Biochemist: What is the target, and where does the binder sit on it?

Structural biologist: It is a head decoration protein from Pseudomonadota. The binder, an antibody Fv, covers a site made mostly of loops, with some helix and strand.

Biochemist: Here is the target sequence: MIVKEQTHAGEFMVSEANGSRSREQITIAYSKDLPPGTVLGKVNETGKYRQLDPAATDGSETPGGVLYDWSDASAGDRKAVAIVRDAEVVRASLAFADGMSQDDKNAALDALAERGVVSR

And the starting design: VH: QVQLVQSGAEVKKPGSSVKVSCKASGGTLDNYYISWVRQAPGQGLEYLGYIIVSMGLARYNQKFKGRVTITADKSTSTAYMELSSLRSEDTAVYYCARLDIGVGPADDFAYWGQGTMVTVSS VL: DVVMTQSPLSLPVTLGQPASISCRSSQSLVDSGGYTWLYWFQQRPGQSPRRLIYKASNRDSGVPDRFSGSGSGTDFTLKISRVEAEDVGVYYCMQDLKHPYTFGQGTKLEIK

Structure prediction before any mutation:
């Protein structure tokens, strides 16, 4: 049997700006392993990213990007790539923290759109 | 409410393969991460891996290195787990589940299929 | 792999009395944001498991308030304040901080 990985980590993207303008290298803070499509927030003080948490007060309550590929920061901080601007993504592929309300998810989608990351 | 309905029991010979299906009833799988977990008779739960259905991307427990393949068919709202090179130790009930792995499309339901008994015997 | 160890493995309880189940992980389940990646599942006799508690202390929708989770770091507890007949079954803790995700051995709760 052929294990097909034809669906690349970036398959949640519909389109993106030319070159790598939509992507940035980021640091994921020590955290659980995260799959591609995870909506991230940026911690203001450290500049590191973690899974978006609308209840946070450190900056990570506001979407800062979408994780491009698998990130396993479960043994310490990990460099990763995020989609942070000028891209369209598949809404069904975006991942949010367990327990987020639909209102919080909708607000996050709006905030991503303000950054130029539009979901459809 | 969405339910996960699995295929029926299987009896297999050592060295063969089994493919278990897991179909969403009353909804779609498109927004879900589907995990596979097994339980040998009288034993605890053992995690096999999961699939991001929307992307068709699977992640595996390396204990099963190369023997487990997890796929999904969005058009039929069905996830599949195939286990090859079967051994008697693979006799177990196989569950598909939304385990809630801390991320996902993030509705708050966590559902397990009814389980599929796979018996491997000579 | 993160090893999850439950105690006791068998827990006979009188109806109406409290029950307490312990789970210990071989490494901390707390990340840099202070989130704890620990879950509790219940498997009633002849049924599939169901989730009770997520992120150590959050009760899942539809789970009775007599169930509570607590703990931090490597030590976690599931409590049932007043055991009812329907609570008979096996209880599992699980971690999803580090892949592969792992379960404890299970604690069988029975009515005396």

Structural biologist: Numbering is sequential along each chain. H: and L: mark the binder's heavy and light chains, and unprefixed residues are the target's. All structures and outcomes here come from prediction, not measurement. Each round edits the template, the best design so far, and is compared with it.

Biochemist: Does L:L97H make the binder stick better?

Structural biologist: No, it makes predicted binding far worse. In CDR-L3, L:L97 rests against K32 and pairs its backbone with that of D33. With histidine, the binder cannot be placed reliably, so I can only infer that a more polar side chain suits this spot poorly. Leucine stays.

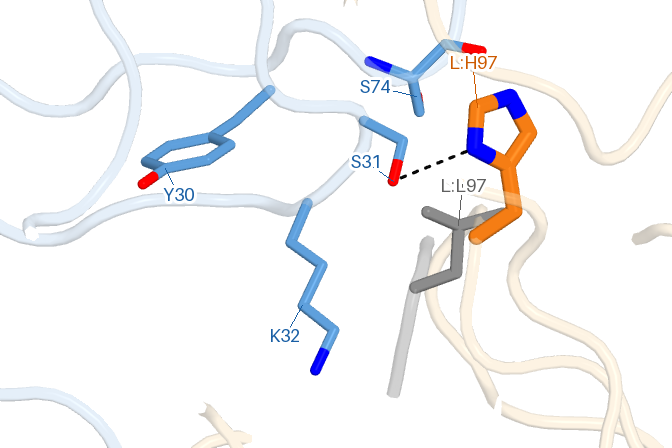
L:L97H beside Y30, S31, K32 and S74, with the old side chain gray, the new one orange and target residues blue. These views use one predicted model apiece and draw its polar contacts as dashes; only those that persist from model to model count as bonds in the text.

Biochemist: How does H:G102Y look for binding?

Structural biologist: Unremarkable, with modelled binding about the same. This CDR-H3 glycine hydrogen-bonds to Q51 through its backbone. Tyrosine instead bonds to K32 and the D33 backbone and lies against P35 and A95. However, L:Y101 loses its bond to D33 and H:D100 its packing against D98, so gains and losses may cancel. The template is unchanged.

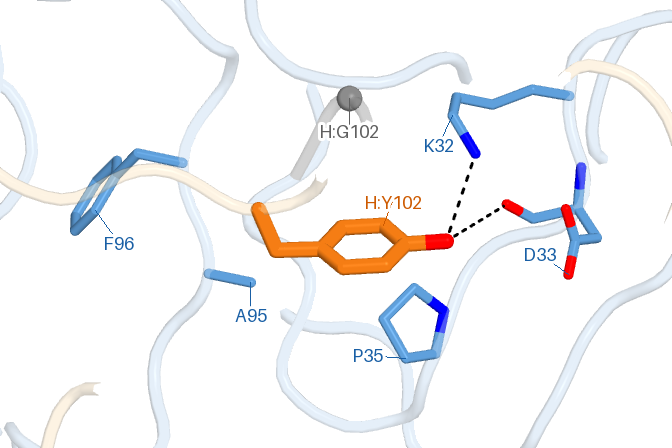
H:G102Y with K32, D33, P35, A95 and F96, the old binder overlaid on the new pose.

Biochemist: Does H:Y33I reduce affinity for the target?

Structural biologist: Yes, it reduces predicted affinity, so tyrosine stays. Its ring in CDR-H1 lies against P35, whereas isoleucine only grazes D98. The pose shifts, and H:M55 leaves P36. Aromatic rings pack well against proline, which a shorter, branched side chain probably cannot match here.

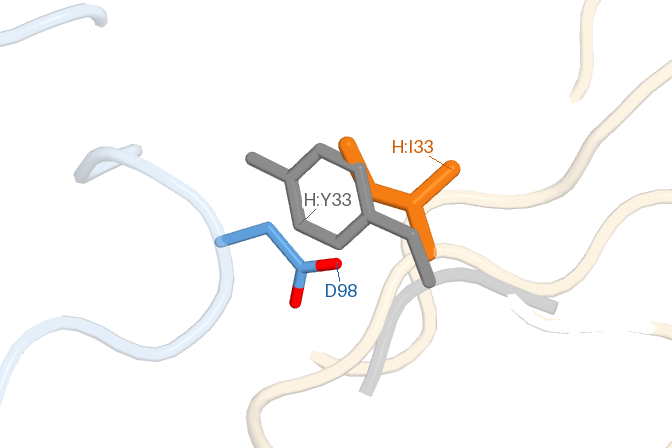
H:Y33I near D98, the old binder overlaid on the new pose.

Biochemist: What's the likely effect of L:H99F?

Structural biologist: Likely no real change in computed binding. Either ring merely brushes D33, which suggests that this CDR-L3 position contributes little. H:I52 gains contact with P35, but the edit is not kept.

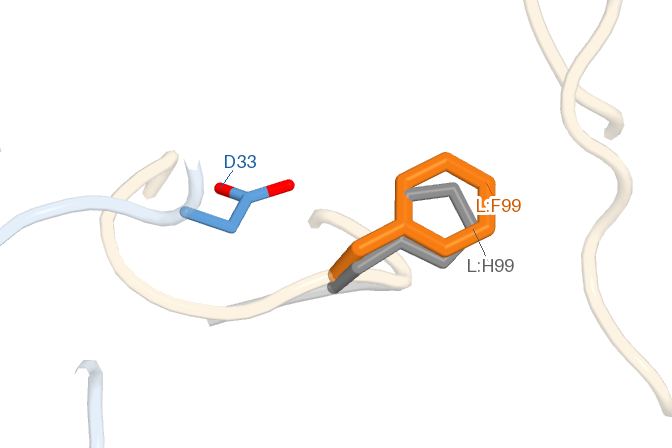
L:H99F beside D33.

Biochemist: Would L:G33K strengthen the binder's grip?

Structural biologist: No, the predicted grip is far weaker. This CDR-L1 glycine scarcely reaches R50. With lysine, the binder takes a different pose, where the new side chain bonds to the S20 and R23 backbones and forms a salt bridge with E24. A long, positive side chain may fit poorly near R50, which is also positive. Glycine stays.

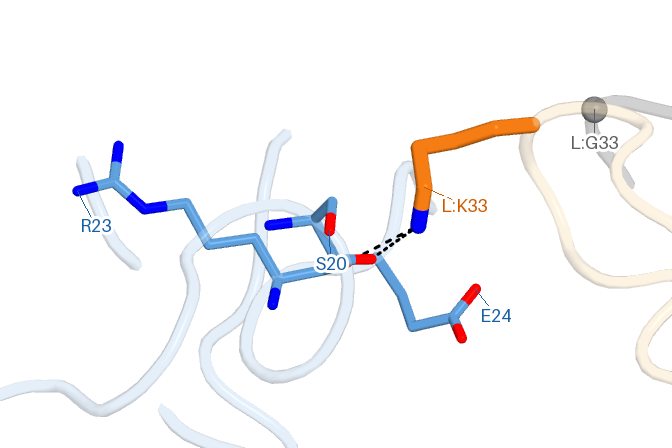
L:G33K with S20, R23 and E24, the old binder overlaid on the new pose.

Biochemist: Is L:D96L predicted to strengthen or weaken binding?

Structural biologist: Predicted to weaken it. This CDR-L3 aspartate holds K32 by a salt bridge and a backbone hydrogen bond, and leucine keeps only the latter. The pose shifts, and L:L97 loses its backbone pairing with D33. New packing by the heavy chain apparently cannot replace the charge pair, so aspartate remains.

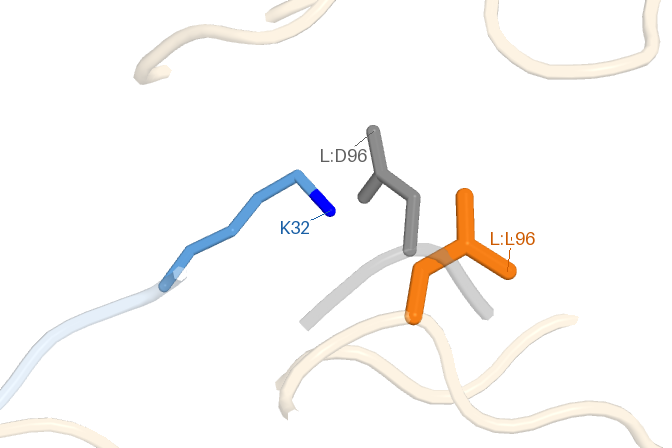
L:D96L beside K32.

Biochemist: In your view, does L:L97F make the binder stick better?

Structural biologist: Yes, it improves predicted binding and enters the template. Phenylalanine keeps leucine's contact with K32 and backbone pairing with D33, and also reaches Y30, S31 and S74. Elsewhere, H:S54 meets A92, though L:Y101 loses its bond to D33. Since histidine fares so badly, the benefit probably comes from a broad nonpolar surface, not just any ring.

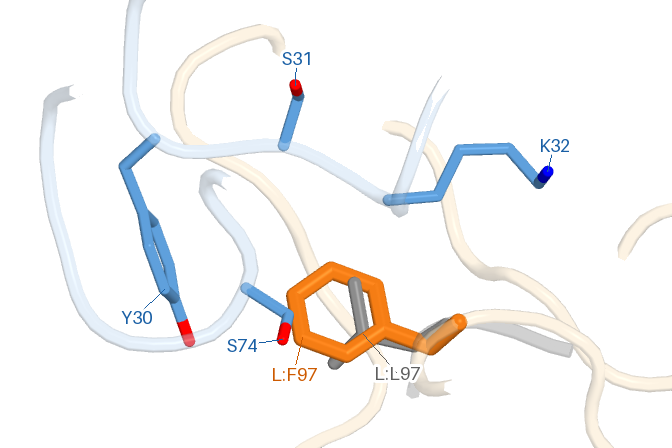
L:L97F among Y30, S31, K32 and S74.

Biochemist: How does L:S32V look?

Structural biologist: Unremarkable, with predicted binding essentially unchanged. In CDR-L1, valine gives up serine's side-chain bond to the Y30 backbone but preserves the backbone pairing and packing with that residue. The hydroxyl seems dispensable, although heavy-chain contacts also rearrange. The template keeps serine.

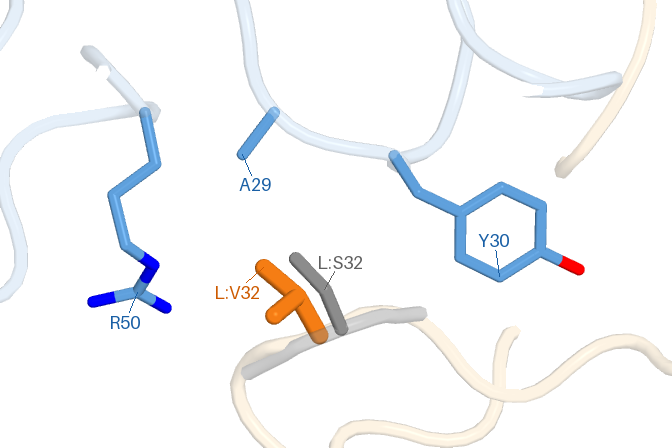
L:S32V with A29, Y30 and R50.

Biochemist: Does H:R59G reduce affinity?

Structural biologist: Yes, computed affinity falls. This CDR-H2 arginine forms a salt bridge with D33 and leans on W70. Glycine does neither, and only skims V3 and K4. Both charge and reach probably matter, and arginine stays.

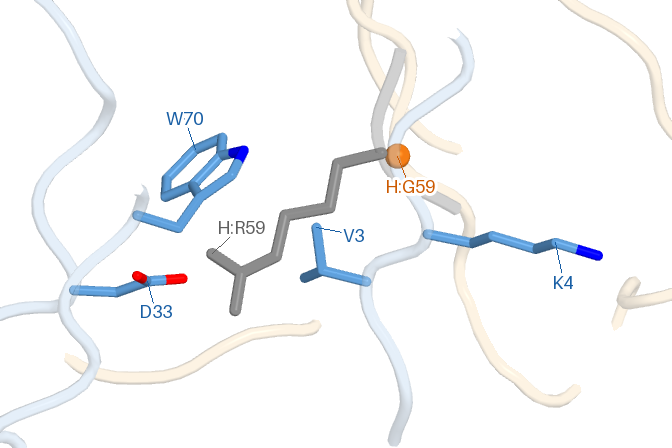
H:R59G with V3, K4, D33 and W70.

Biochemist: What's the likely effect of H:M55N?

Structural biologist: Likely a loss in binding, by the prediction. In CDR-H2, methionine nestles against F12, P36 and S93. Asparagine still touches S93 and bonds to the S93 and L94 backbones, but leaves F12 and P36. The pose shifts, taking H:Y33 off P35 and H:I52 off P36 and W70. Nonpolar packing seems worth more here than added hydrogen bonds. Methionine stays.

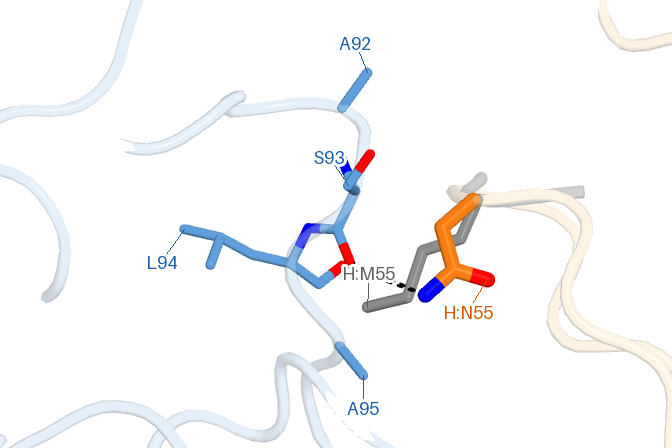
H:M55N with A92, S93, L94 and A95, the old binder overlaid on the new pose.

Biochemist: Would L:D31Y strengthen the grip?

Structural biologist: No, it weakens the modelled grip. Both residues touch S31, but with tyrosine, neighboring L:S32 loses its hydrogen bonds and packing with Y30. The bulky ring may dislodge this part of CDR-L1. New links from L:K55 to D98 and L:K98 to D72 do not compensate, and the edit is dropped.

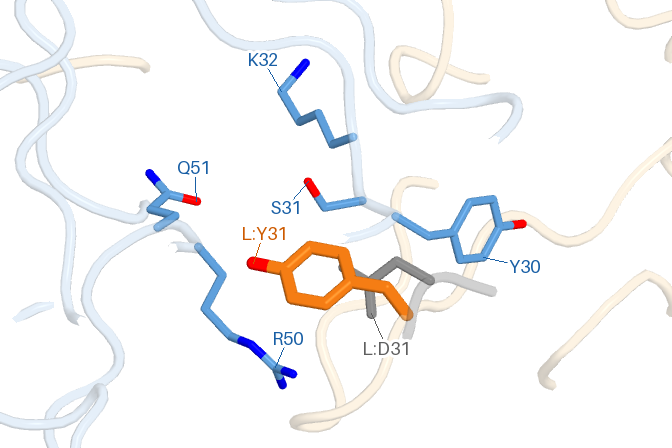
L:D31Y with Y30, S31, K32, R50 and Q51.

Biochemist: Is H:A106Q predicted to strengthen or weaken binding?

Structural biologist: Neither; predicted binding stays about the same. Alanine hardly meets Q102, and glutamine makes only glancing contact with Q102 and K105. This CDR-H3 position appears peripheral, and alanine remains.

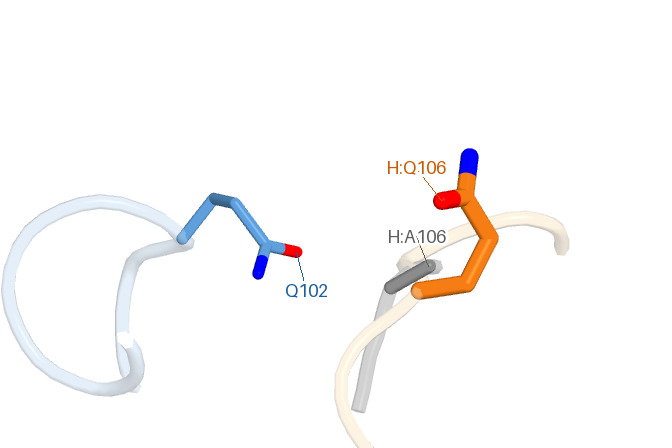
H:A106Q near Q102.

Biochemist: Does H:D100F help the binder stick?

Structural biologist: Yes, it improves predicted binding and joins L:L97F in the template. This CDR-H3 aspartate sits close to D98, another negative charge. Phenylalanine only grazes D98, so relief of repulsion is a likelier explanation than packing by the ring. H:D108 also gains a salt bridge with K105, and L:Y101 recovers its bond to D33.

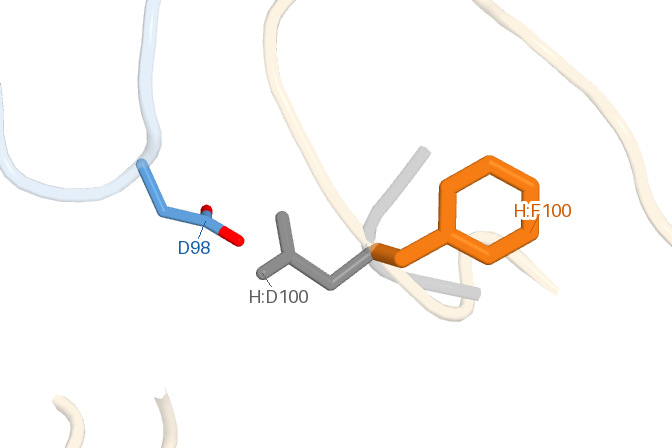
H:D100F near D98.

Biochemist: How does H:M55N look on this template?

Structural biologist: Poor; modelled binding deteriorates again. Asparagine once more trades methionine's contact with F12 and P36 for bonds to the S93 and L94 backbones. The pose shifts, and H:I52 loses its packing against P36, as does H:S54 against A92 and S93. The repeat supports a need for nonpolar contact here, and methionine is retained.

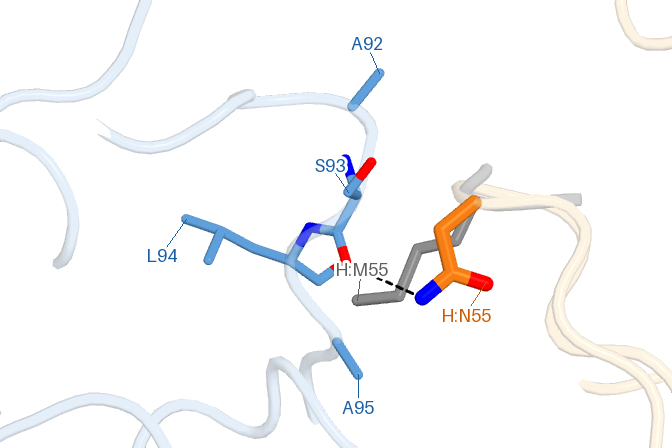
H:M55N beside A92, S93, L94 and A95, the old binder overlaid on the new pose.

Biochemist: Does H:V103P reduce affinity?

Structural biologist: Yes, it lowers expected affinity, so valine stays. In CDR-H3, valine rests on A95, while proline spreads across A92, S93, L94 and A95, and H:M55 gains contact with E11. These contacts don't explain the loss, though proline may constrain the loop unfavorably.

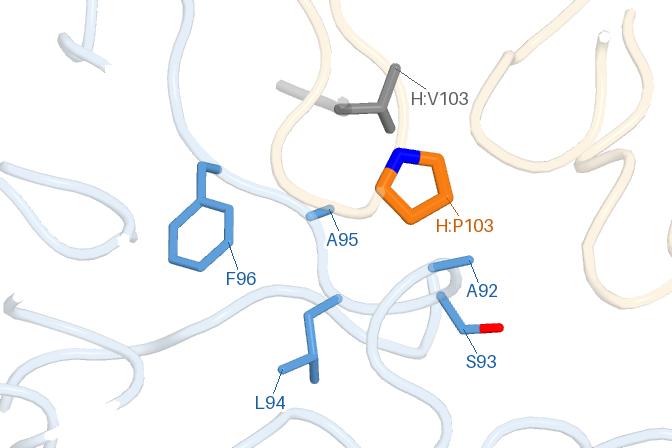
H:V103P with A92, S93, L94, A95 and F96.

Biochemist: Which design comes out best overall?

Structural biologist: The one carrying L:L97F/H:D100F. It is predicted to bind far better than the start, with a confidently modelled interface. Its sequence is: VH: QVQLVQSGAEVKKPGSSVKVSCKASGGTLDNYYISWVRQAPGQGLEYLGYIIVSMGLARYNQKFKGRVTITADKSTSTAYMELSSLRSEDTAVYYCARLFIGVGPADDFAYWGQGTMVTVSS VL: DVVMTQSPLSLPVTLGQPASISCRSSQSLVDSGGYTWLYWFQQRPGQSPRRLIYKASNRDSGVPDRFSGSGSGTDFTLKISRVEAEDVGVYYCMQDFKHPYTFGQGTKLEIK

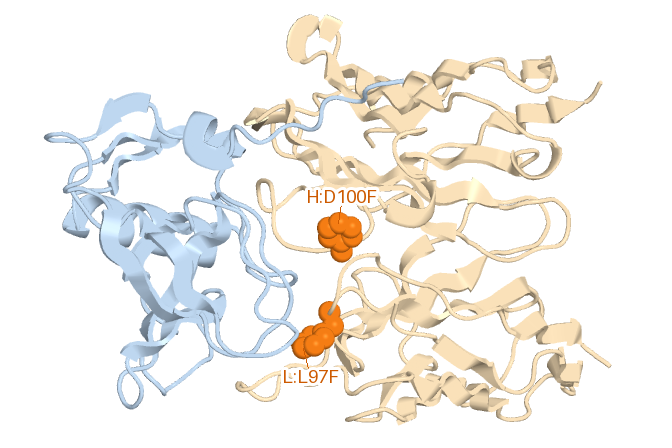
The whole final complex, with the target pale blue, the binder pale orange and the L:L97F/H:D100F side chains as orange spheres.

Biochemist: So what does this target want from a binder?

Structural biologist: The predictions favor opposite charges facing the loop that carries K32 and D33: aspartate at L:96 and arginine at H:59. Around them, they favor phenylalanine at L:97 against Y30 through K32, tyrosine at H:33 on P35, and methionine at H:55 against F12 and P36. Near D98, they prefer uncharged phenylalanine to aspartate at H:100.

They disfavor histidine at L:97, asparagine at H:55, proline at H:103, and large side chains such as tyrosine at L:31 or lysine at L:33. The edits tried at L:32, L:99, H:102 and H:106 make little difference. Throughout, added contacts are no guarantee of better predicted binding, especially when they displace existing ones.